Q: How does a binder grip a surface where greasy side chains lie among lysines and arginines? That is the problem at this site on plant Autophagy-related protein 8B.

The target: MAKSSFKLDHTLERRQAEANRIREKYSDRIPVIVEKAERSDIPDIDKKKYLVPADLTVGQFVYVVRKRIKLSPEKAIFIFVKNTLPPTAALMSAIYEENKDEDGFLYMTYSGENTFGLL

The starting nanobody: EVQLVESGGGLVQPGGSLRLSCAASGFTFSSYTVAWFRQAPGKEREFVAESSKDWPPMYGASVVGRFTMSRDDSKNTVYLQMNSLRAEDTAVYYCAARRDGSSGNQYRYWGQGTLVTVSS

Folding the sequences together gives this model.
Amino acid sequence: MAKSSFKLDHTLERRQAEANRIREKYSDRIPVIVEKAERSDIPDIDKKKYLVPADLTVGQFVYVVRKRIKLSPEKAIFIFVKNTLPPTAALMSAIYEENKDEDGFLYMTYSGENTFGLL
Amino acid sequence: EVQLVESGGGLVQPGGSLRLSCAASGFTFSSYTVAWFRQAPGKEREFVAESSKDWPPMYGASVVGRFTMSRDDSKNTVYLQMNSLRAEDTAVYYCAARRDGSSGNQYRYWGQGTLVTVSS
């Protein structure tokens, strides 16, 4: 089981309630938690929760994450879902329906290396 | 009374940049989601960007990577920085607001719009 700091800081009941409220109020948005992979030296992200338009691709959302962490253009970033790199052309809505957590959030982990650590 | 006033539109060459502003009165941005929309002639209105206090800015698929939304709380103003402009970005750009916590995605308040033309 991967250890998410968001999951450690919030009970399942509270996470489920928040995700349900988001989906009720923002039916065209996907609730996403973005966290840094352990032992990666890539910059930390200052906000973990994202409301992502359902029609963005994974690759387009990666640009949003790059901007948020202010990553230099020459540095690589890799974003994982359940320890796997999702296709960059896949819609975030498709990734969400296949990979959402029991709490209703989609969890994504970013790293500067294409080597997935144990989570 | 809630009022939104856009400014900063104009004529710009392809590849150029432009910054739009939306000044708000009658409310503070902290209790509202503020968004940019655009409408080109003969096309449906298209979502461009949105921001609220609780959520990082998000962007429509056609502009992600090129446009950046920001806010200045001291001036009760939001901005849209548009880079790498293309002819298809030609449109009237609207600022819109809805209360955080309200149901649905309907924006109740709209500005009059500012025209952006991207042409050589």

A: It has to bury nonpolar surface while accommodating those charges. At the start, binder Trp55, Pro56 and Met58 in the CDR2 loop lie against the target strand around Tyr50, and binder Glu50 pairs with target Arg29. All structures and binding outcomes here are computed, not measured.

Q: Is the binder change P57V affinity-enhancing, reducing or neutral?

A: Predicted neutral, so the starting design remains the reference, our best so far. Proline and valine alike only graze target Val64 and Arg68. Binder Asn105 loses a hydrogen bond to target Asp28 at no evident cost.

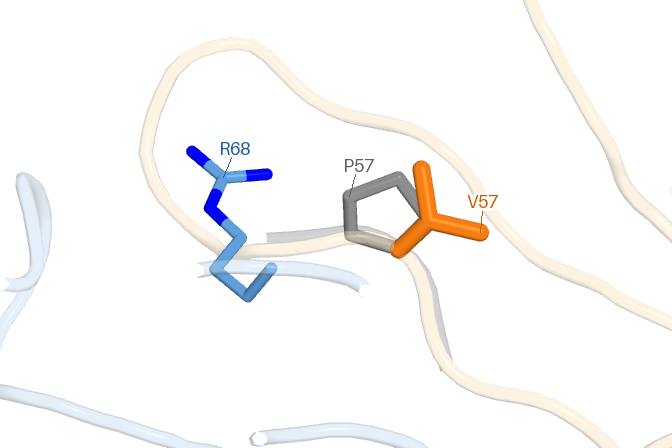
P57V near target Arg68, with the old side chain gray, the new orange and target residues blue. Throughout, dashed lines are the polar contacts of just the one model drawn; the discussion ignores those that don't recur across predictions.

Q: Does the R98F variant lose or gain affinity?

A: It is predicted to lose. Arg98 in CDR3 rests against target Tyr26, whereas phenylalanine yields no reliable bound arrangement. This position may need a polar side chain.

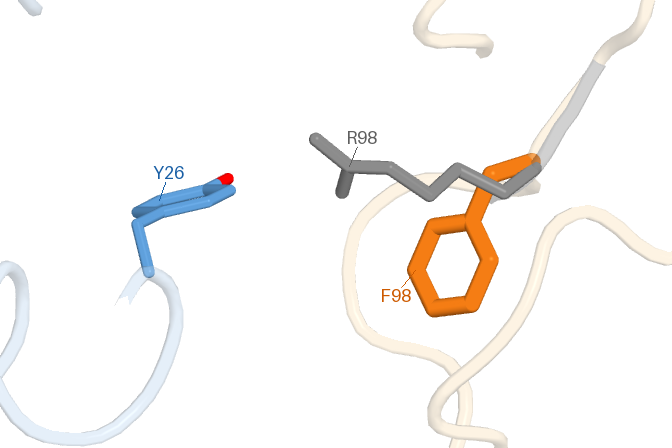
R98F overlaid on the earlier pose, beside target Tyr26.

Q: True or false: G101K would outperform the reference.

A: False, it is expected to underperform. Gly101 in CDR3 skims target Lys25 and Tyr26, and the variant cannot be placed with confidence. Charge repulsion or lost glycine flexibility could be responsible.

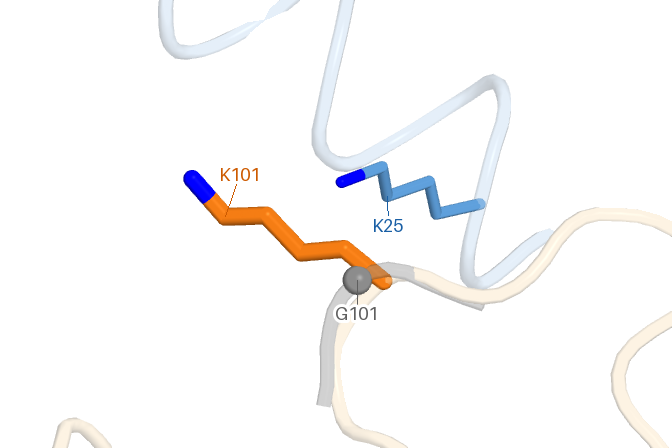
G101K overlaid on the earlier pose, near target Lys25.

Q: Does P56Q reduce affinity?

A: Yes, predicted affinity falls. Binder Pro56 sits against target Lys47 and Tyr50, but glutamine leaves the binding mode uncertain. Its long polar side chain may fit poorly there.

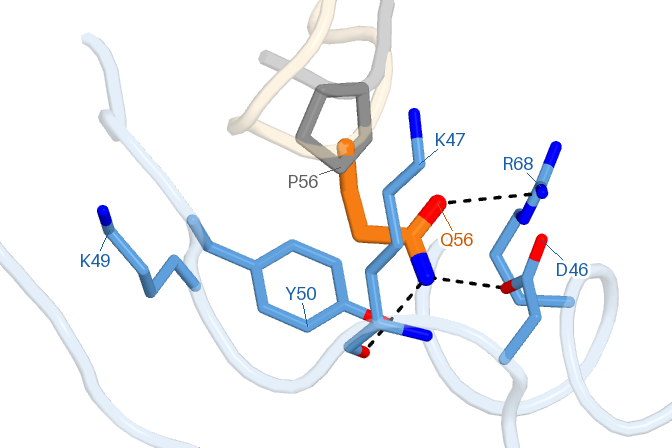
P56Q among target Asp46, Lys47, Lys49, Tyr50 and Arg68.

Q: How would you categorise W55M with G104W?

A: As affinity-reducing in the prediction, with no dependable complex. Binder Trp55 nestles among target Ile22, Lys49, Tyr50 and Leu51, while Gly104 in CDR3 brushes target Lys25. Either removing the first ring or adding the second could do the damage.

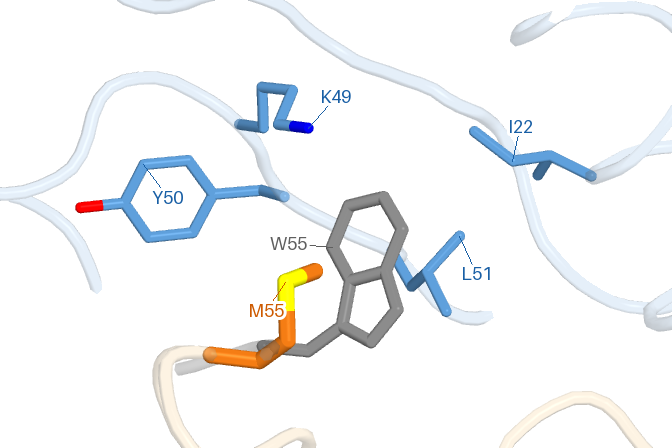
W55M overlaid on the earlier pose, among target Ile22, Lys49, Tyr50 and Leu51.

Q: Does combining E50R, W55T and P56S lose or gain affinity?

A: It loses predicted affinity, and no convincing pose emerges. The changes reverse the charge facing target Arg29, remove the large aromatic ring and replace the proline beside target Tyr50, so the blame cannot be divided.

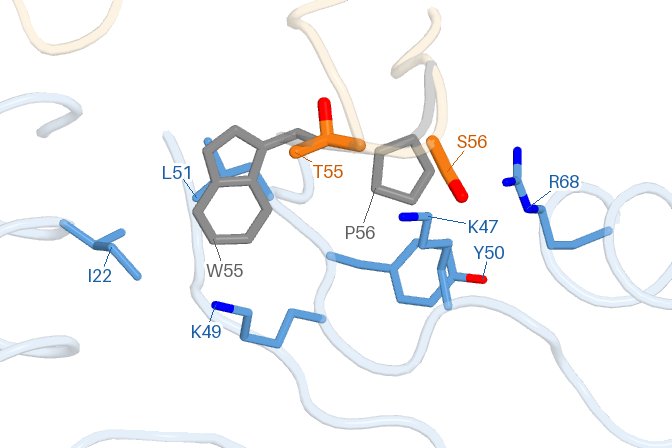
W55T and P56S overlaid on the earlier pose, near target Ile22, Lys49, Tyr50 and Leu51.

Q: True or false: P56A would bind better than the reference.

A: True, by a large predicted margin, and it becomes the reference. Binder Ala56 keeps the contact with target Tyr50 and adds a backbone-to-backbone hydrogen bond with target Lys49, while binder Trp55 now reaches target Pro31. Proline has no backbone NH, so alanine plausibly supplies a donor for the strand's edge. Glutamine has that NH too, which suggests the small side chain also matters.

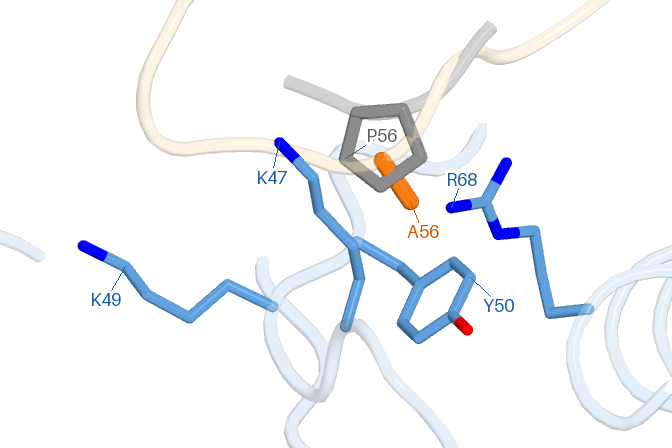
P56A with target Lys47, Lys49, Tyr50 and Arg68.

Q: Does K53R weaken binding?

A: No, computed affinity seems steady, and the reference stays. Either CDR2 residue makes a backbone hydrogen bond with target Lys47, which apparently tolerates the swap.

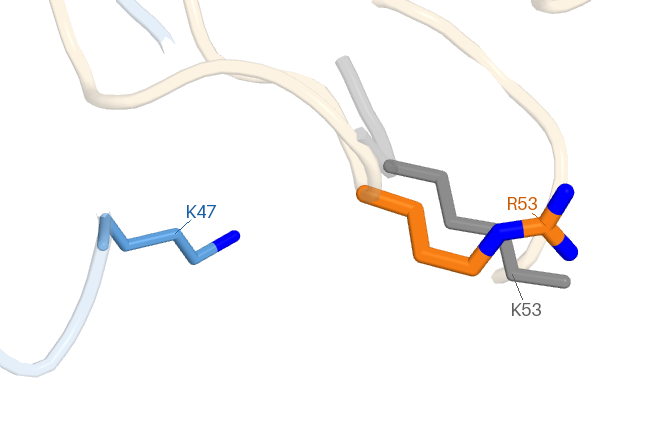
K53R beside target Lys47.

Q: Which category fits S103T?

A: Affinity-neutral, as modelled, so it is not adopted. Serine and threonine at this CDR3 position both make only glancing contact with target Lys25.

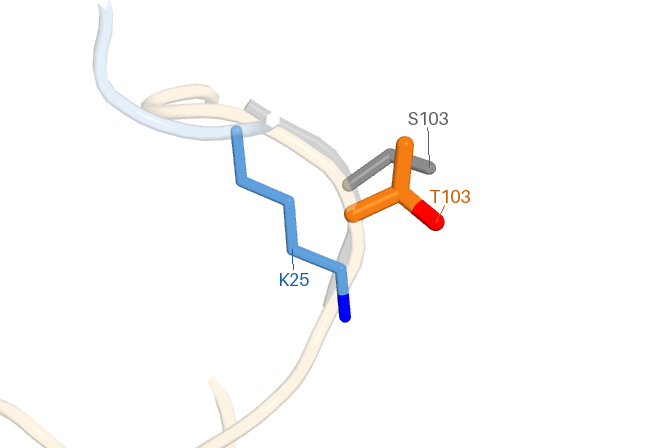
S103T near target Lys25.

Q: Is E50Q with S102G a loss or a gain?

A: A predicted loss. Binder Gln50 gives up the salt bridge, merely brushing target Arg29 and Leu51. In CDR3, Gly102 gains a backbone hydrogen bond with target Lys25, but binder Arg98 now sits close to that like charge. Poorer electrostatics may outweigh the new bond, though neither change is isolated.

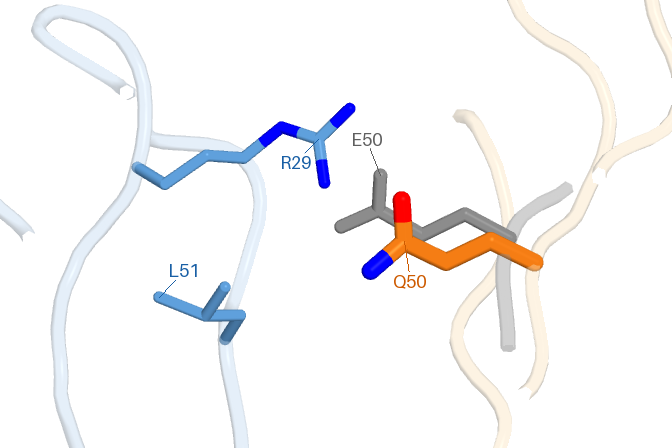
E50Q with target Arg29 and Leu51.

Q: True or false: R98Q with S103T would beat the reference.

A: True, it is predicted to bind better, and both changes carry forward. Binder Arg98 lay against target Tyr26 and hydrogen-bonded to it, while Gln98 bonds to both Tyr26 and Lys25. Binder Ser102 also gains hydrogen bonds to that lysine, and binder Met58 gains packing against target Tyr50. Binder Thr103 has no lasting contact and was neutral alone, so the likely benefit is replacing a positive charge near the lysine with a neutral amide.

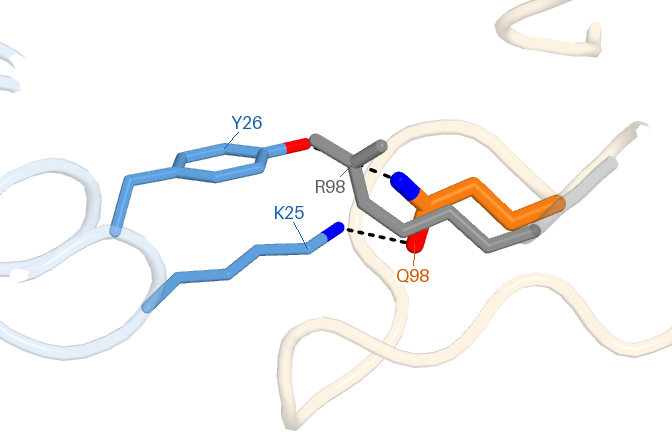
R98Q with target Lys25 and Tyr26.

Q: Does A56S reduce affinity?

A: Yes, modelled affinity decreases. Binder Ser56 keeps the backbone pairing with target Lys49, adds another hydrogen bond there and still meets target Tyr50, but lacks alanine's packing against target Lys47. Stripping water from the hydroxyl may cost more than its bond repays.

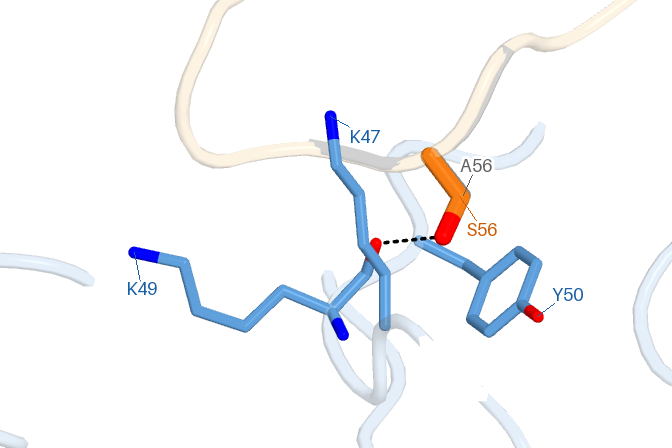
A56S with target Lys47, Lys49 and Tyr50.

Q: Is P57Y enhancing, reducing or neutral?

A: Strongly affinity-reducing, by prediction. In the reference, binder Pro57 leans on target Arg68, whereas tyrosine scarcely meets Arg68 or Val64. Binder Gln98 and Ser102 also lose hydrogen bonds to target Lys25. Since valine was tolerated earlier, bulk is the likelier problem.

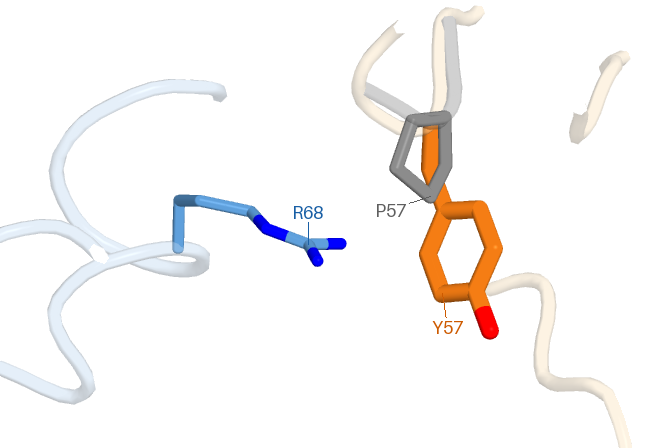
P57Y beside target Arg68.

Q: Do E50N, P57Q and Y59M together lose or gain affinity?

A: They lose a great deal of predicted affinity, leaving no trustworthy pose. The acid facing target Arg29 and the proline against target Arg68 are both gone, as is binder Tyr59, which skirted target Pro53, Leu56 and Val64. Their separate effects are unknown.

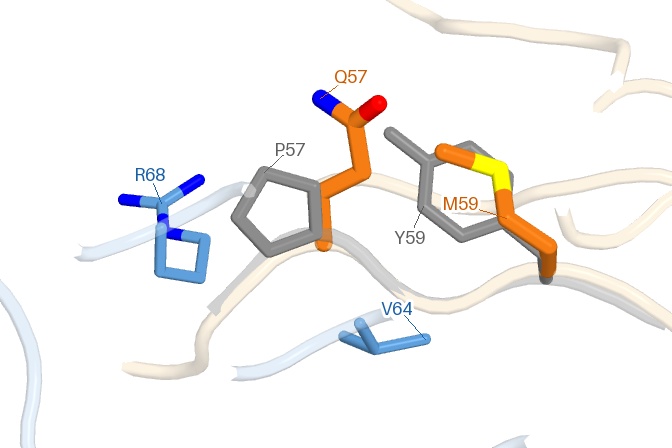
P57Q and Y59M near target Val64 and Arg68.

Q: True or false: D54K would outperform the reference.

A: False, it is expected to bind far worse. Both residues at this CDR2 position only graze target Lys49, but reversing the charge may bring repulsion. Binder Ser52 gains a backbone hydrogen bond with target Lys47, while binder Gln98 loses its bond to target Lys25.

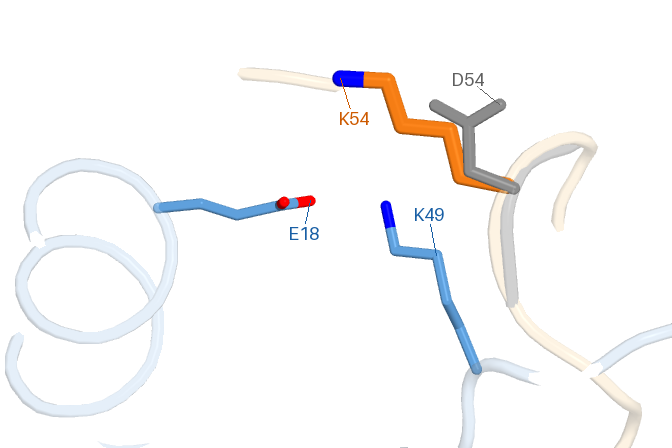
D54K with target Glu18 and Lys49.

Q: Does S52Y lower affinity?

A: Yes, in the prediction it does. Binder Ser52 hardly reaches target Lys47, whereas tyrosine presses against target Ile22, Tyr26 and Leu51, and binder Asp54 gains bonds to target Lys47 and Lys49. However, binder Lys53, Pro57 and Met58 lose their contacts with target Lys47, Arg68 and Tyr50, respectively. The ring seems to win its place by displacing the loop.

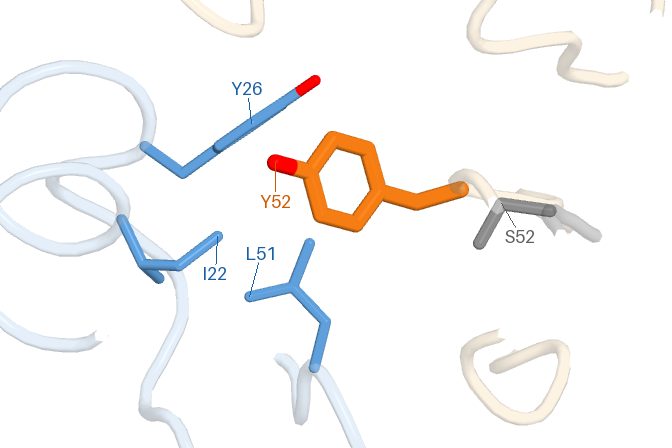
S52Y among target Ile22, Tyr26 and Leu51.

Q: How would you categorise G104T?

A: As predicted affinity-enhancing, making it the new reference. Like glycine, binder Thr104 only brushes target Lys25, so the contacts do not explain the gain.

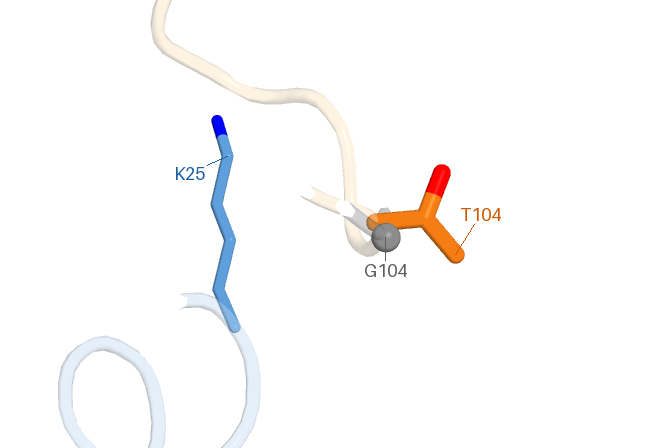
G104T near target Lys25.

Q: Does the variant with T33I, E50R and S102W lose or gain affinity?

A: It is predicted to lose heavily and cannot be reliably positioned. Binder Arg50 would confront target Arg29, and binder Trp102 lacks the hydroxyl that bonded to target Lys25. Thr33 in CDR1 had only slight contact with target Tyr26. Any of these changes could contribute.

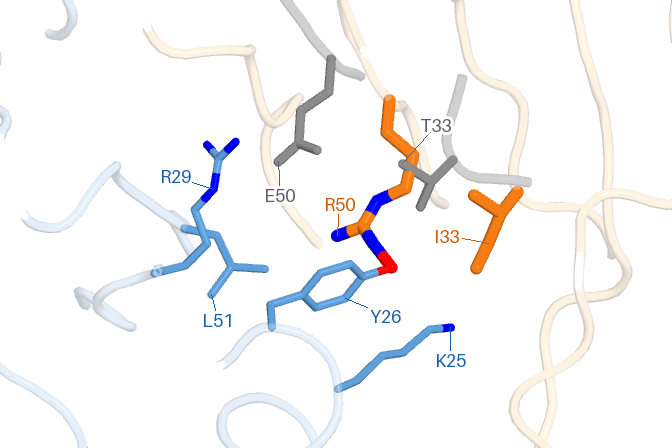
E50R and T33I with target Lys25, Tyr26, Arg29 and Leu51.

Q: True or false: E50D, D100Q and G101S together would beat the reference.

A: True, predicted binding improves, and all three are kept. Binder Asp50 preserves the salt bridge to target Arg29. In CDR3, Gln100 makes a backbone hydrogen bond with target Lys25, which aspartate only skimmed, while position 101 has no steady contact before or after. The gain comes despite binder Met58 losing target Leu51 and Val64, and no single change can claim it.

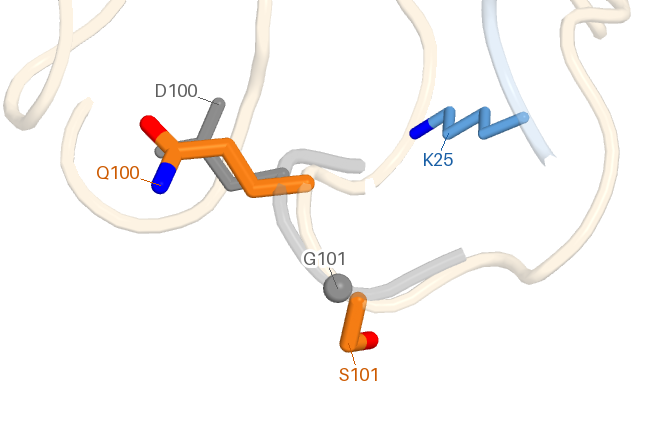
D100Q and G101S near target Lys25.

Q: Which design is best overall?

A: That variant, which carries E50D, P56A, R98Q, D100Q, G101S, S103T and G104T. It is predicted to bind far better than the start, with a confidently modelled interface.

Its sequence: EVQLVESGGGLVQPGGSLRLSCAASGFTFSSYTVAWFRQAPGKEREFVADSSKDWAPMYGASVVGRFTMSRDDSKNTVYLQMNSLRAEDTAVYYCAAQRQSSTTNQYRYWGQGTLVTVSS

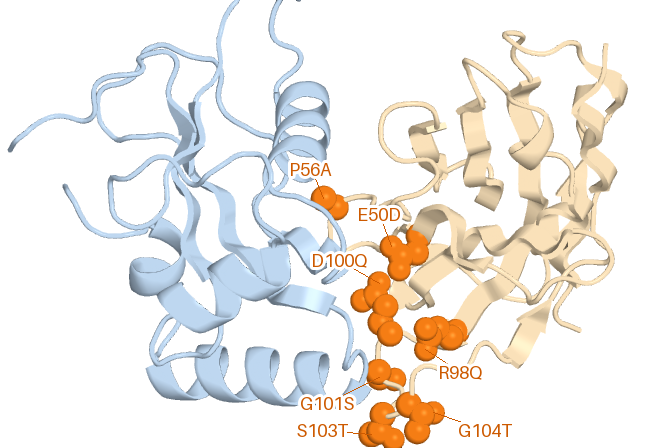
The final complex, with the target pale blue, the binder pale orange and changed side chains as orange spheres.

Q: What does this target want from a binder?

A: The predictions favor a CDR2 fitted closely to the target's strand. Binder Trp55 supplies a large aromatic ring among target Ile22, Pro31, Leu51 and Phe105, and binder Met58 covers target Tyr50, Val52, Pro53 and Phe61. Between them, position 56 does best small and nonpolar, with a backbone able to pair with target Lys49, and position 57 does best compact.

Around that core, they favor an acid at binder position 50 for target Arg29, aspartate over lysine at binder 54, and neutral hydrogen-bonding groups such as binder Gln98 and Ser102 around target Lys25. Threonine at binder 104 is preferred for unclear reasons. They disfavor added positive charge near the target's lysines, bulky rings at binder 52, 57 or 98, and polar side chains at 56, even where these bring new contacts.